The target is a polymer-forming cytoskeletal protein from Alphaproteobacteria, possibly just one domain of it.

Target sequence: MARPPFPPTPNAPPAPGGARPGAPGAAVAKKENDRRTLVVGRGISVQGTIQDAERLVVEGTVESSLINASELQIAQGGVFKGEVEVEDAELAGTIDGTLTVRGSLTIRSTGRLLGKAKCRRLKVEDGGQVTGQLEMITTPAAPAAAPATPPRPAAE

Starting minibinder, 90 residues: GHFHRVRYRGLRSAAEVRARLERLARRYRTDEDAIEAAVHLARIARGAEIDLEFEADEERGRQRLRMVIRRPTPEGVRVQENILRWERPQ

In silico complex, binder last:
């Protein structure tokens, strides 16, 4: 028999459905941590494009392009191959490919960066290795934006 | 004899993906971290329809999961495919 479960229910505001009996309360404790985080544990290899991940933790192996990420963490023994753009990255393992870090890149003592990287801020601990091209993003800080003015409502 | 393949199609949530994979883990002794990675991929892909193809090579102790994730967009369906590989836990 087909076993279609109920549709996914993210922690969005309650749908105005009205007639459903109350569902059991879900624990809220992990909502933020689970929403768009991918952890690839030791011994696991993941291949393919990864879309919309906000945070990626690599303890195993990932061969992919990563889109829309904010954080990349490659643990000791972890390997990332491919292309990635993030706000912040920490490397204790190996990245081979093209890495753009719009903010801070930290290369730990066991970290190895192969290929090409760009970052705004760089920290390399003693023992960290960079074998390839590393380019610093040196765009001067833009003046702090004035307090945000809400955008006008959409008009014709 | 020692090769097994299980398919699940049309899953709609990370919870469904977890339930199916935990059933497989009871039968084939599957790595818990592999289940977590697959569940994370499903959770990130909100609103998607997900097919799973699990394979177990008992002779080599290797397991594989193919995930096909179909996400509706205004322009049609965006398809994402991921292949996860690991060794069967001891």
């Amino acid at each position: 028999m087909a076993r279609p479960p109920f549709p996914p229910t993210p922690n969005a505001p309650p749908a105005p459905g009205g007639a459903r009996p109350g569902a059991p309360g879900a624990a809220v404790a992990k909502k933020e941590n689970d929403r768009r985080t991918l952890v690839v544990g030791r011994g696991i290899s993941v291949q393919g494009t990864i879309q919309d991940a906000e945070r990626l933790v690599v303890e195993g192996t990932v061969e992919s392009s990563l889109i829309n990420a904010s954080e990349l963490q490659i643990a000791q023994g972890g390997v990332f191959k491919g292309e990635v753009e993030v706000e912040d990255a920490e490397l204790a393992g190996t990245i081979d490919g093209t890495l753009t870090v719009r903010g801070s890149l930290t290369i730990r003592s066991t970290g190895r960066l192969l290929g090409k990287a760009k970052c705004r801020r760089l920290k390399v601990e003693d023992g960290g290795q960079v074998t390839g091209q590393l380019e610093m993003i040196t765009t001067p800080a833009a003046p702090a934006a004035a307090p945000a003015t809400p955008p006008r409502p959409a008009a014709e | 004899g020692h090769f097994h393949r299980v398919r699940y199609r049309g899953l709609r949530s990370a919870a469904e993906v977890r339930a199916r994979l935990e059933r497989l883990a009871r039968r084939y002794r599957t790595d818990e971290d592999a289940i977590e990675a697959a569940v994370h991929l499903a959770r990130i892909a909100r609103g998607a329809e997900i097919d799973l193809e699990f394979e177990a090579d008992e002779e080599r102790g290797r397991q594989r999961l193919r995930m096909v994730i179909r996400r509706p967009t205004p322009e049609g369906v965006r398809v994402q495919e991921n292949i996860l590989r690991w060794e069967r836990p001891q």

The site ran from target R36 to A53, with strand segments at T37–V39, I44–Q47 and T49–Q51. The binder's strand 4 paired with the backbone of target S45 and Q47, while its helix 2 lay against target L38, V39 and I44. Note that both chains have an I44.

All structures and binding changes here were computed, not measured. Edits always refer to binder residues, and each trial started from the baseline, the best design so far.

## Trial 1

Consider I44→S, R71→S and W86→M. Binder I44 had touched target R36, L38, D52 and A53, R71 had salt-bridged target D52, and W86 had covered target I44. Predicted affinity fell sharply. No reliable pose emerged, plausibly because two hydrophobic contacts and a charge pair were disturbed together.

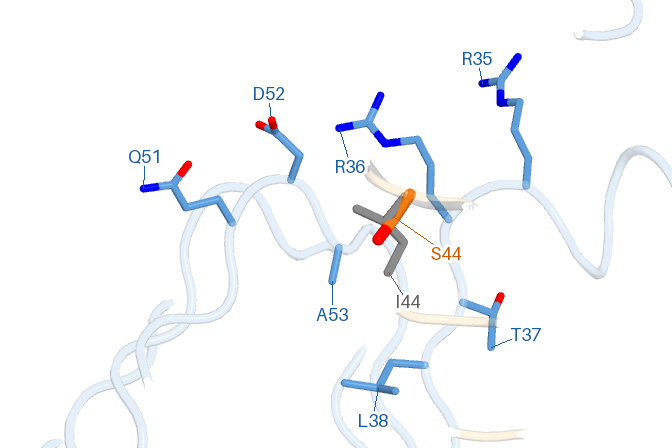
I44→S overlaid on the earlier pose near target L38 and D52, with the old side chain gray, the new one orange and target residues blue. Dashes in these pictures mark polar contacts in a single prediction; only those that persist from model to model count as bonds in the text.

## Trial 2

The edits were R23→F, R71→M and L84→E. R23 had no stable contact, R71 paired with target D52, and L84 rested on target V46. The variant was a far weaker predicted binder and could not be placed confidently. A carboxylate beside valine and the missing salt bridge were both reasonable suspects.

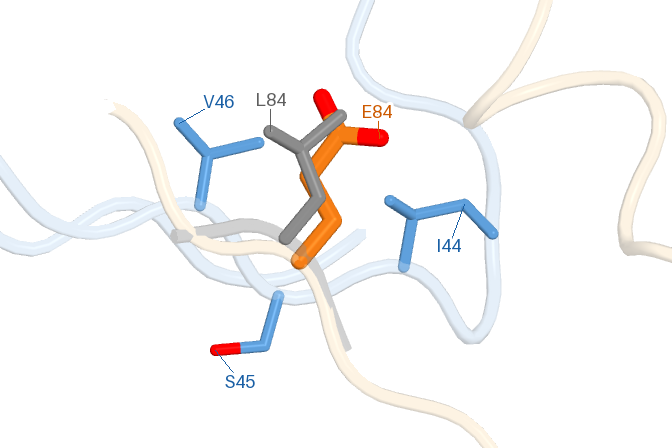
L84→E overlaid on the earlier pose near target I44, S45 and V46.

## Trial 3

This trial combined H40→Q, R46→E and L84→M. H40 had hydrogen-bonded to the target's T37 backbone and touched its L38 and V39. L84 met target V46, and R46 had no regular partner. The computed result was a gain in affinity, and all three edits entered the baseline.

Q40 bonded to the backbone of target V39 while still touching L38, M84 kept the V46 contact, and E46 stayed unengaged. Binder A34 replaced D31 against target I44. Glutamine may have suited that strand edge better, though its contribution was not isolated.

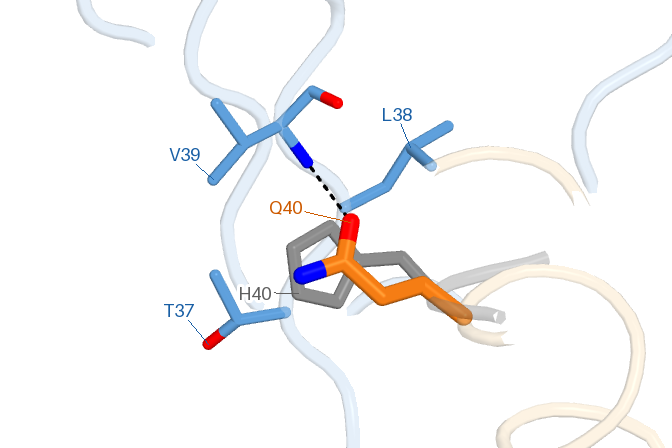
H40→Q beside target T37, L38 and V39.

## Trial 4

A34→S, A37→S and Q40→N all lay in helix 2. A34 touched target I44, A37 grazed target L38 and V39, and Q40 bonded to that valine's backbone. The edits left the modelled hold much looser, with no dependable pose. Asparagine may have been too short for the bond, and the serines too polar for this patch.

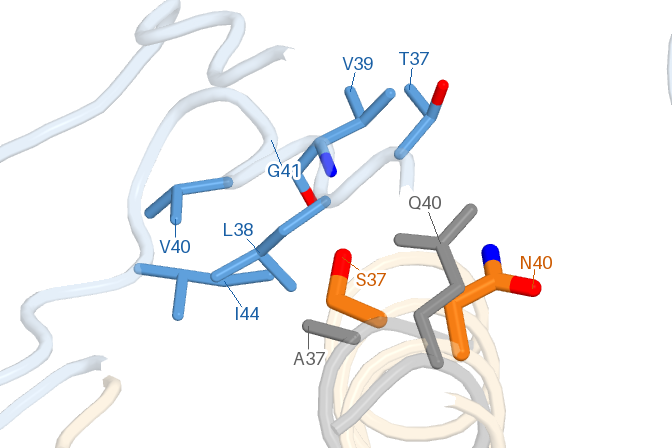
Q40→N and A37→S overlaid on the earlier pose near target L38, V39 and I44.

## Trial 5

Consider A37→M, R78→M and Q80→Y. A37 barely reached the target, R78 engaged target Q51 and D52, and Q80 bonded to the target's T49 backbone. Predicted affinity was about unchanged, so the baseline stayed.

M37 reached target L38, V40 and V46. M78 and Y80 kept packing contacts but lost the polar ones, and Q40's bond shifted to target T37. Extra hydrophobic burial may have offset the lost bonds.

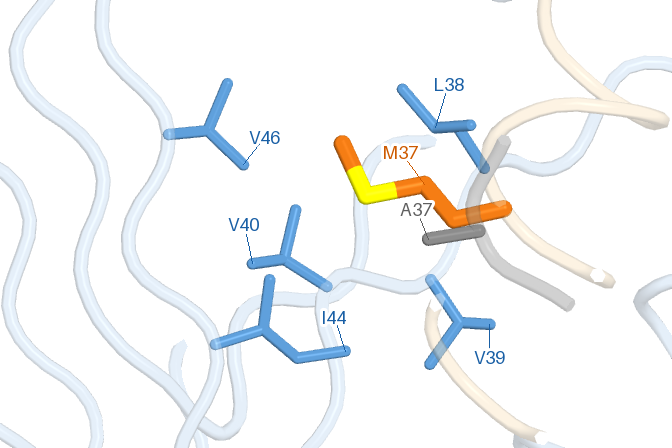
A37→M among target L38, V40 and V46.

## Trial 6

Next came L41→V, R43→K and E81→W. L41 leaned on target L38, R43 had no lasting contact, and E81 paired backbone to backbone with target T49. This variant was a much weaker binder in the prediction, its placement uncertain. Valine may have fallen short of L38, or tryptophan may have crowded the strand pairing.

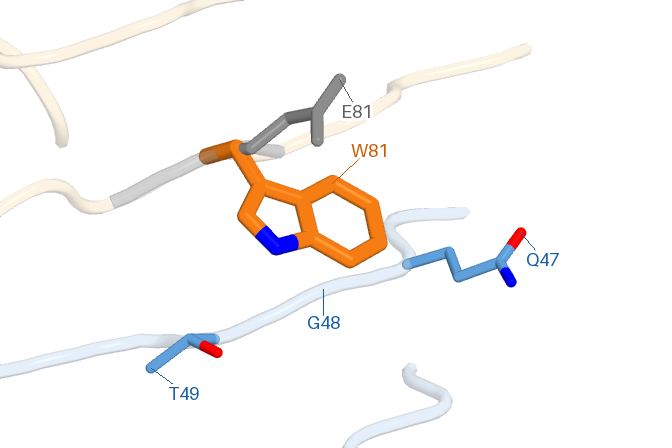
E81→W overlaid on the earlier pose near target Q47, G48 and T49.

## Trial 7

D31→L and D33→R replaced two aspartates that brushed target I44, while R43→E changed a noncontacting residue. The prediction was a gain in affinity, making this the baseline.

R33 lay against target I44, binder A34 lost that contact, and neither L31 nor E43 engaged steadily. Arginine's long aliphatic stem probably made a better neighbour for isoleucine than a short carboxylate, although any of the edits could have contributed.

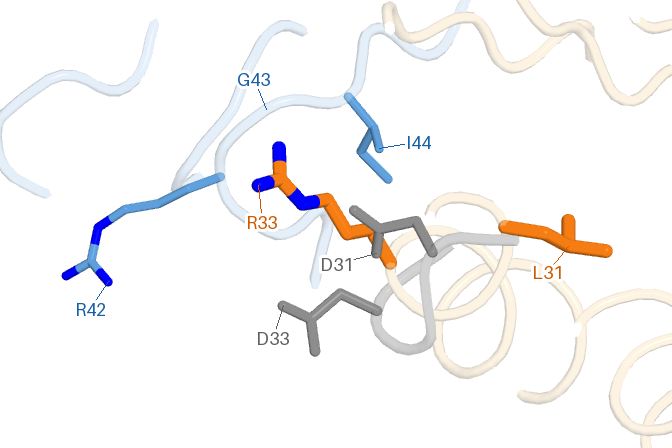
D33→R and D31→L near target R42, G43 and I44.

## Trial 8

The edits were A37→L, Q80→Y and N82→H. A37 skimmed target L38, V39 and I44, while Q80 and N82 both bonded to the target's T49 backbone. The predicted hold became looser.

L37 met target L38 and V40, Y80 met target Q51, and H82 met target I50, but both bonds to T49 disappeared. The new packing apparently did not repay that loss.

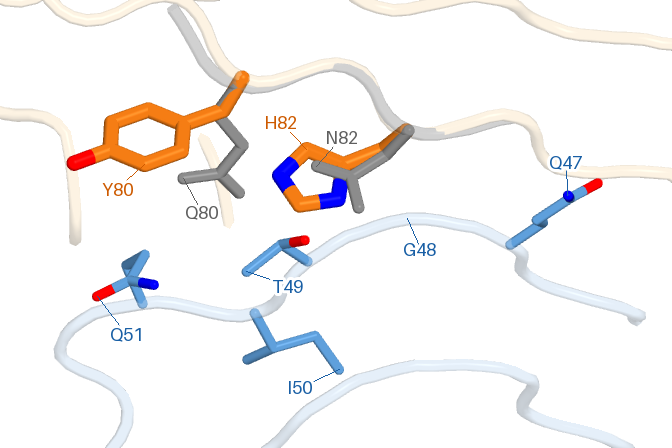
N82→H and Q80→Y near target T49, I50 and Q51, with the old binder overlaid on the new pose.

## Trial 9

Consider I44→A, R78→K and N82→K. Binder I44 sat against target R36, D52 and A53, R78 grazed target Q51 and D52, and N82 bonded to target T49. Expected affinity dropped steeply, and no convincing pose was found. Alanine probably left a gap, and lysine may have fitted poorly beside the paired strands.

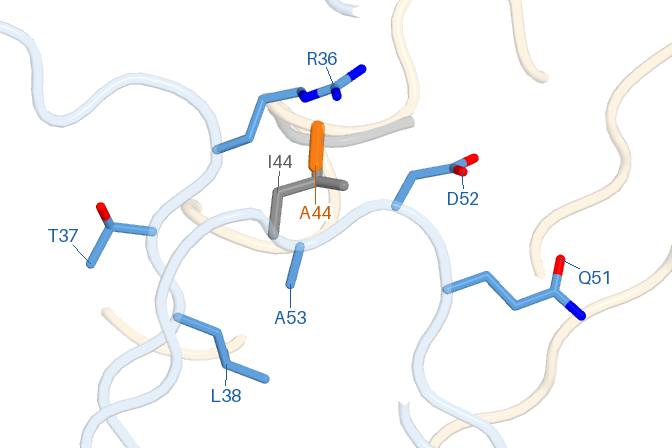
I44→A overlaid on the earlier pose near target R36, D52 and A53.

## Trial 10

Here the edits were A37→Y, Q40→N and R78→P. A37 and R78 made only glancing contacts, while Q40 held target L38 and V39. The variant was a far weaker predicted binder, without a trustworthy pose. Tyrosine could have crowded the helix face, asparagine shortened the amide's reach, and proline could have distorted strand 4.

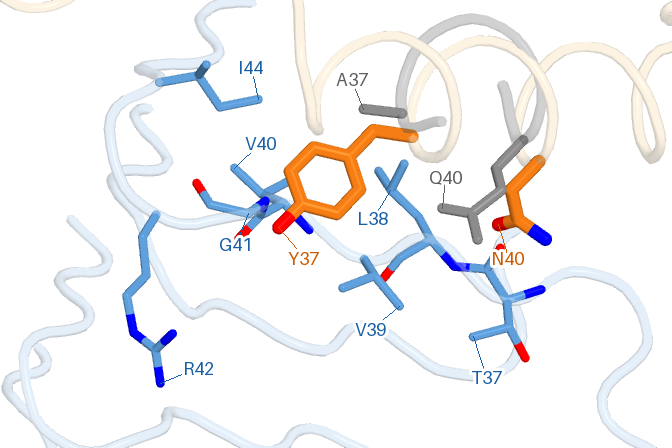
A37→Y and Q40→N overlaid on the earlier pose near target L38, V39 and I44.

## Trial 11

I44→V, M84→I and R85→V came together. Binder I44 touched target R36, D52 and A53, M84 touched target V46, and R85 bonded to target S45 and Q47. The computed result was a large loss in affinity.

Of those contacts only the Q47 bond vanished, and binder E87 even gained a backbone bond to target G43. The contacts did not explain a loss this large.

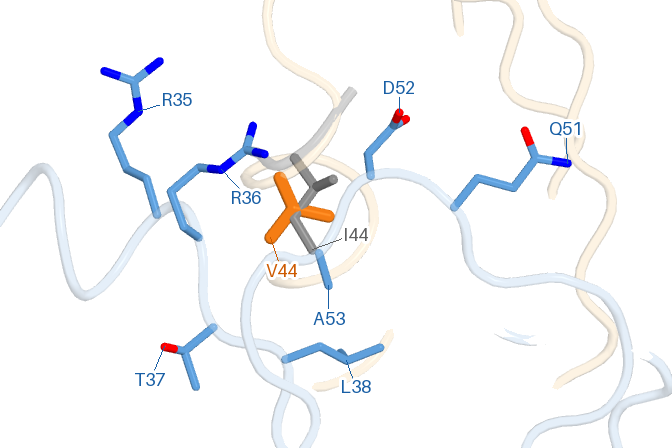
I44→V beside target R36, D52 and A53.

## Trial 12

This trial made Q40→L, L41→Y and R71→L. Q40 and L41 both touched target L38, Q40 also bonded to target V39, and R71 paired with target D52. The edits left the modelled hold far looser and the pose unresolved. Leucine side chains could supply neither polar interaction, and tyrosine may have been too bulky beside L38.

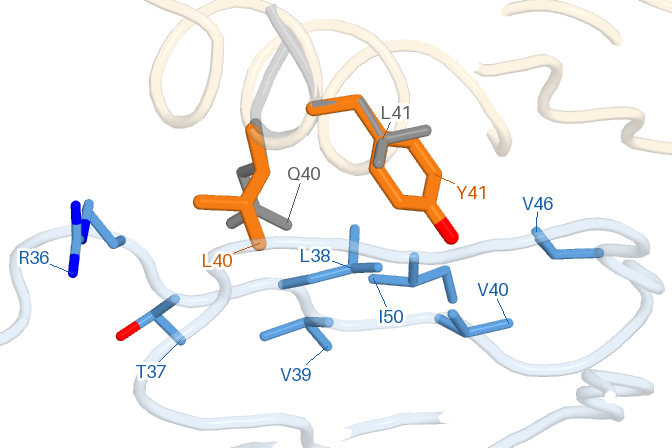
Q40→L and L41→Y overlaid on the earlier pose near target L38, V39 and I50.

## Trial 13

Consider T30→V, R85→T and E87→P. T30 and E87 lacked steady contacts, while R85 paired with the target's S45 backbone and bonded to its Q47. Predicted affinity rose, and the edits were carried forward.

T85 kept the backbone pairing without the Q47 bond, and P87 brushed target G43. Binder R33 now touched target G41 and bonded to the backbone of target R42, despite their like charges. Threonine's strand preference and proline's rigidity may have helped seat this end of the interface.

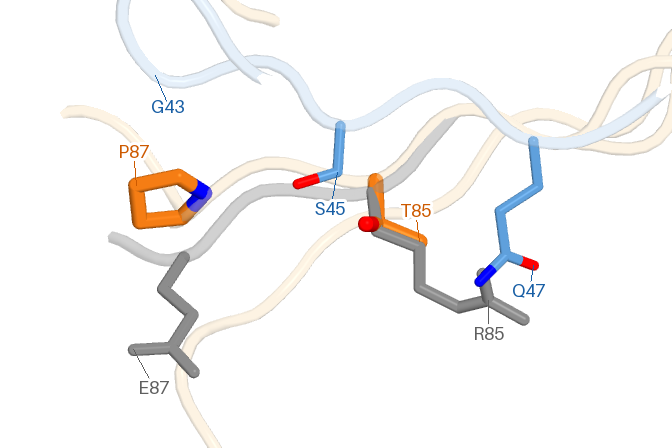
R85→T and E87→P along target G43, S45 and Q47.

## Trial 14

The edits were A37→V, V79→F and M84→L. A37 lightly touched target L38 and V39, V79 grazed target Q51, and M84 rested on target V46. The variant was a roughly equivalent predicted binder and was not kept.

V37 and R33 reached target I44, F79's backbone bonded to target Q51, and L84 still met V46. Leucine and methionine seemed similarly suited there, unless the edits offset one another.

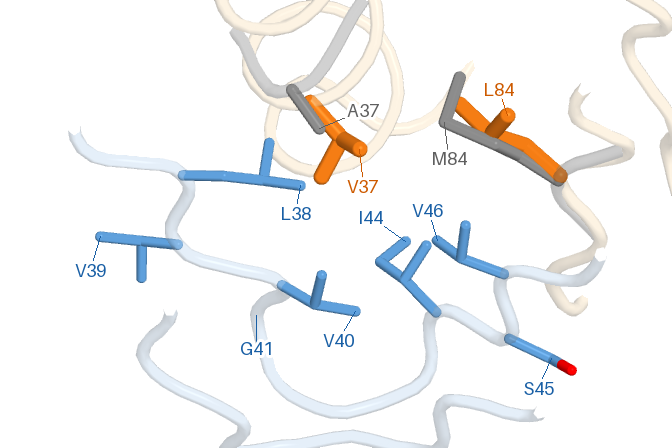
A37→V and M84→L near target L38, I44 and V46.

## Trial 15

R78→N, E81→T and N82→I all lay in strand 4. R78 engaged target Q51 and D52, E81 skimmed target Q47–T49, and N82 bonded to the backbone of target Q47 and T49. The prediction showed essentially no change in affinity, and the baseline stood.

All three new residues made only faint contacts. The lost bonds may have been dispensable, or the strand-favoring threonine and isoleucine may have compensated.

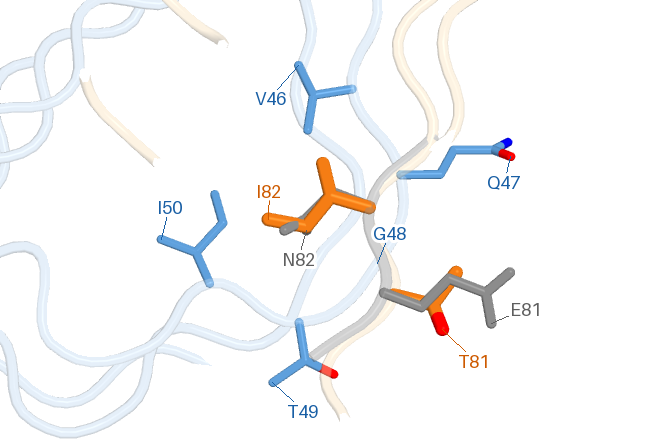
N82→I and E81→T along target V46, Q47 and T49.

## Trial 16

Next were Q40→I, R78→Q and V79→A. Q40 held target L38 and V39, R78 engaged target Q51 and D52, and V79 brushed Q51. The edits left the predicted hold much looser.

I40 still touched L38 but lost the V39 bond, Q78 barely reached Q51, A79 had no stable contact, and binder I44 left target R36. Since other variants had tolerated losing R78, position 40 was the likeliest cause.

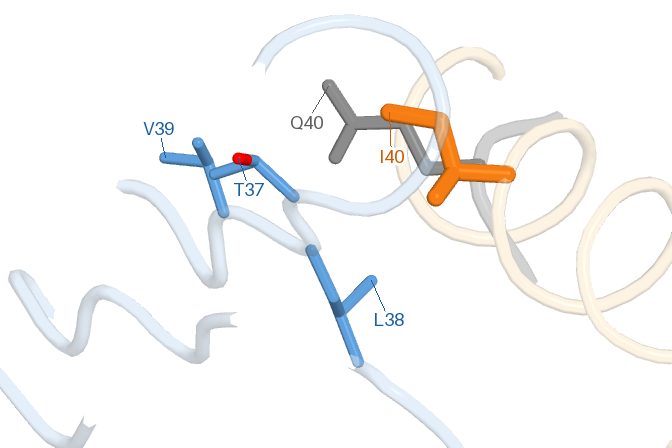
Q40→I beside target T37, L38 and V39.

## Trial 17

Consider R33→Q, Q80→Y and W86→T. R33 engaged target G41 and R42, Q80 touched target Q51, and W86 covered target I44. Computed affinity was greatly lowered.

Q33 kept the R42 backbone bond and reached target I44, Y80 met target T49 and Q51, and T86 only grazed target G43. Binder R78 lost its salt bridge, and N82 its bond to target Q47. Removing tryptophan's broad hydrophobic face was a plausible cause, though not an isolated one.

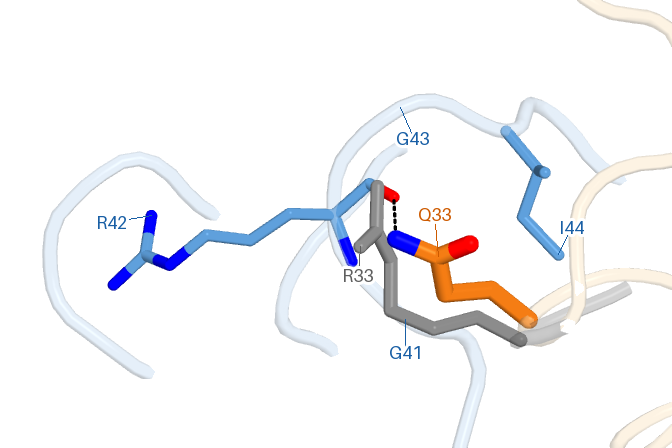
R33→Q beside target G41, R42 and I44.

## What the predictions favored

The best design came from trial 13 and was predicted to bind far better than the start. It carried T30→V, D31→L, D33→R, H40→Q, R43→E, R46→E, L84→M, R85→T and E87→P.

Final sequence: GHFHRVRYRGLRSAAEVRARLERLARRYRVLERAIEAAVQLAEIAEGAEIDLEFEADEERGRQRLRMVIRRPTPEGVRVQENIMTWPRPQ

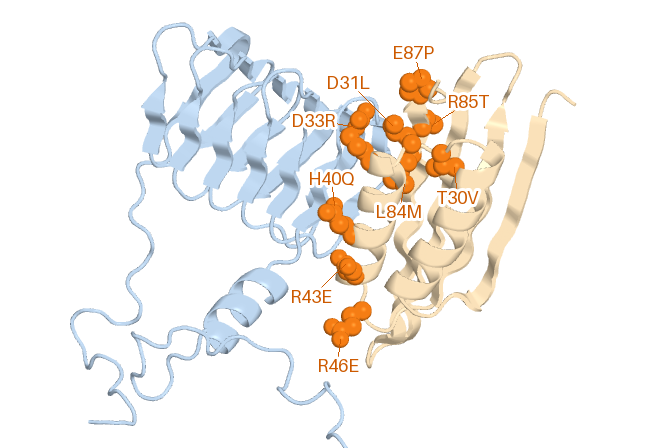
The final complex, with the target pale blue, the binder pale orange and side chains that differ from the start as orange spheres.

The predictions favored a strand paired to target S45 and Q47 through binder positions 85 and 83, with hydrophobic cover around it. That meant methionine or leucine at 84 against target V46, W86 and L31 against target I44, and binder L41 and I44 against target L38. The preferred polar contacts were Q40 to the target's V39 backbone, R33 to its R42 backbone and R71 to its D52. Binder positions 37 and 78–82 accepted some substitutions without a net gain.

Since edits came in groups, the things to avoid remained inferences: shrinking binder I44 or W86, replacing L41 or R71, putting a charge at 84, and exchanging Q40 for a shorter amide or a purely hydrophobic side chain.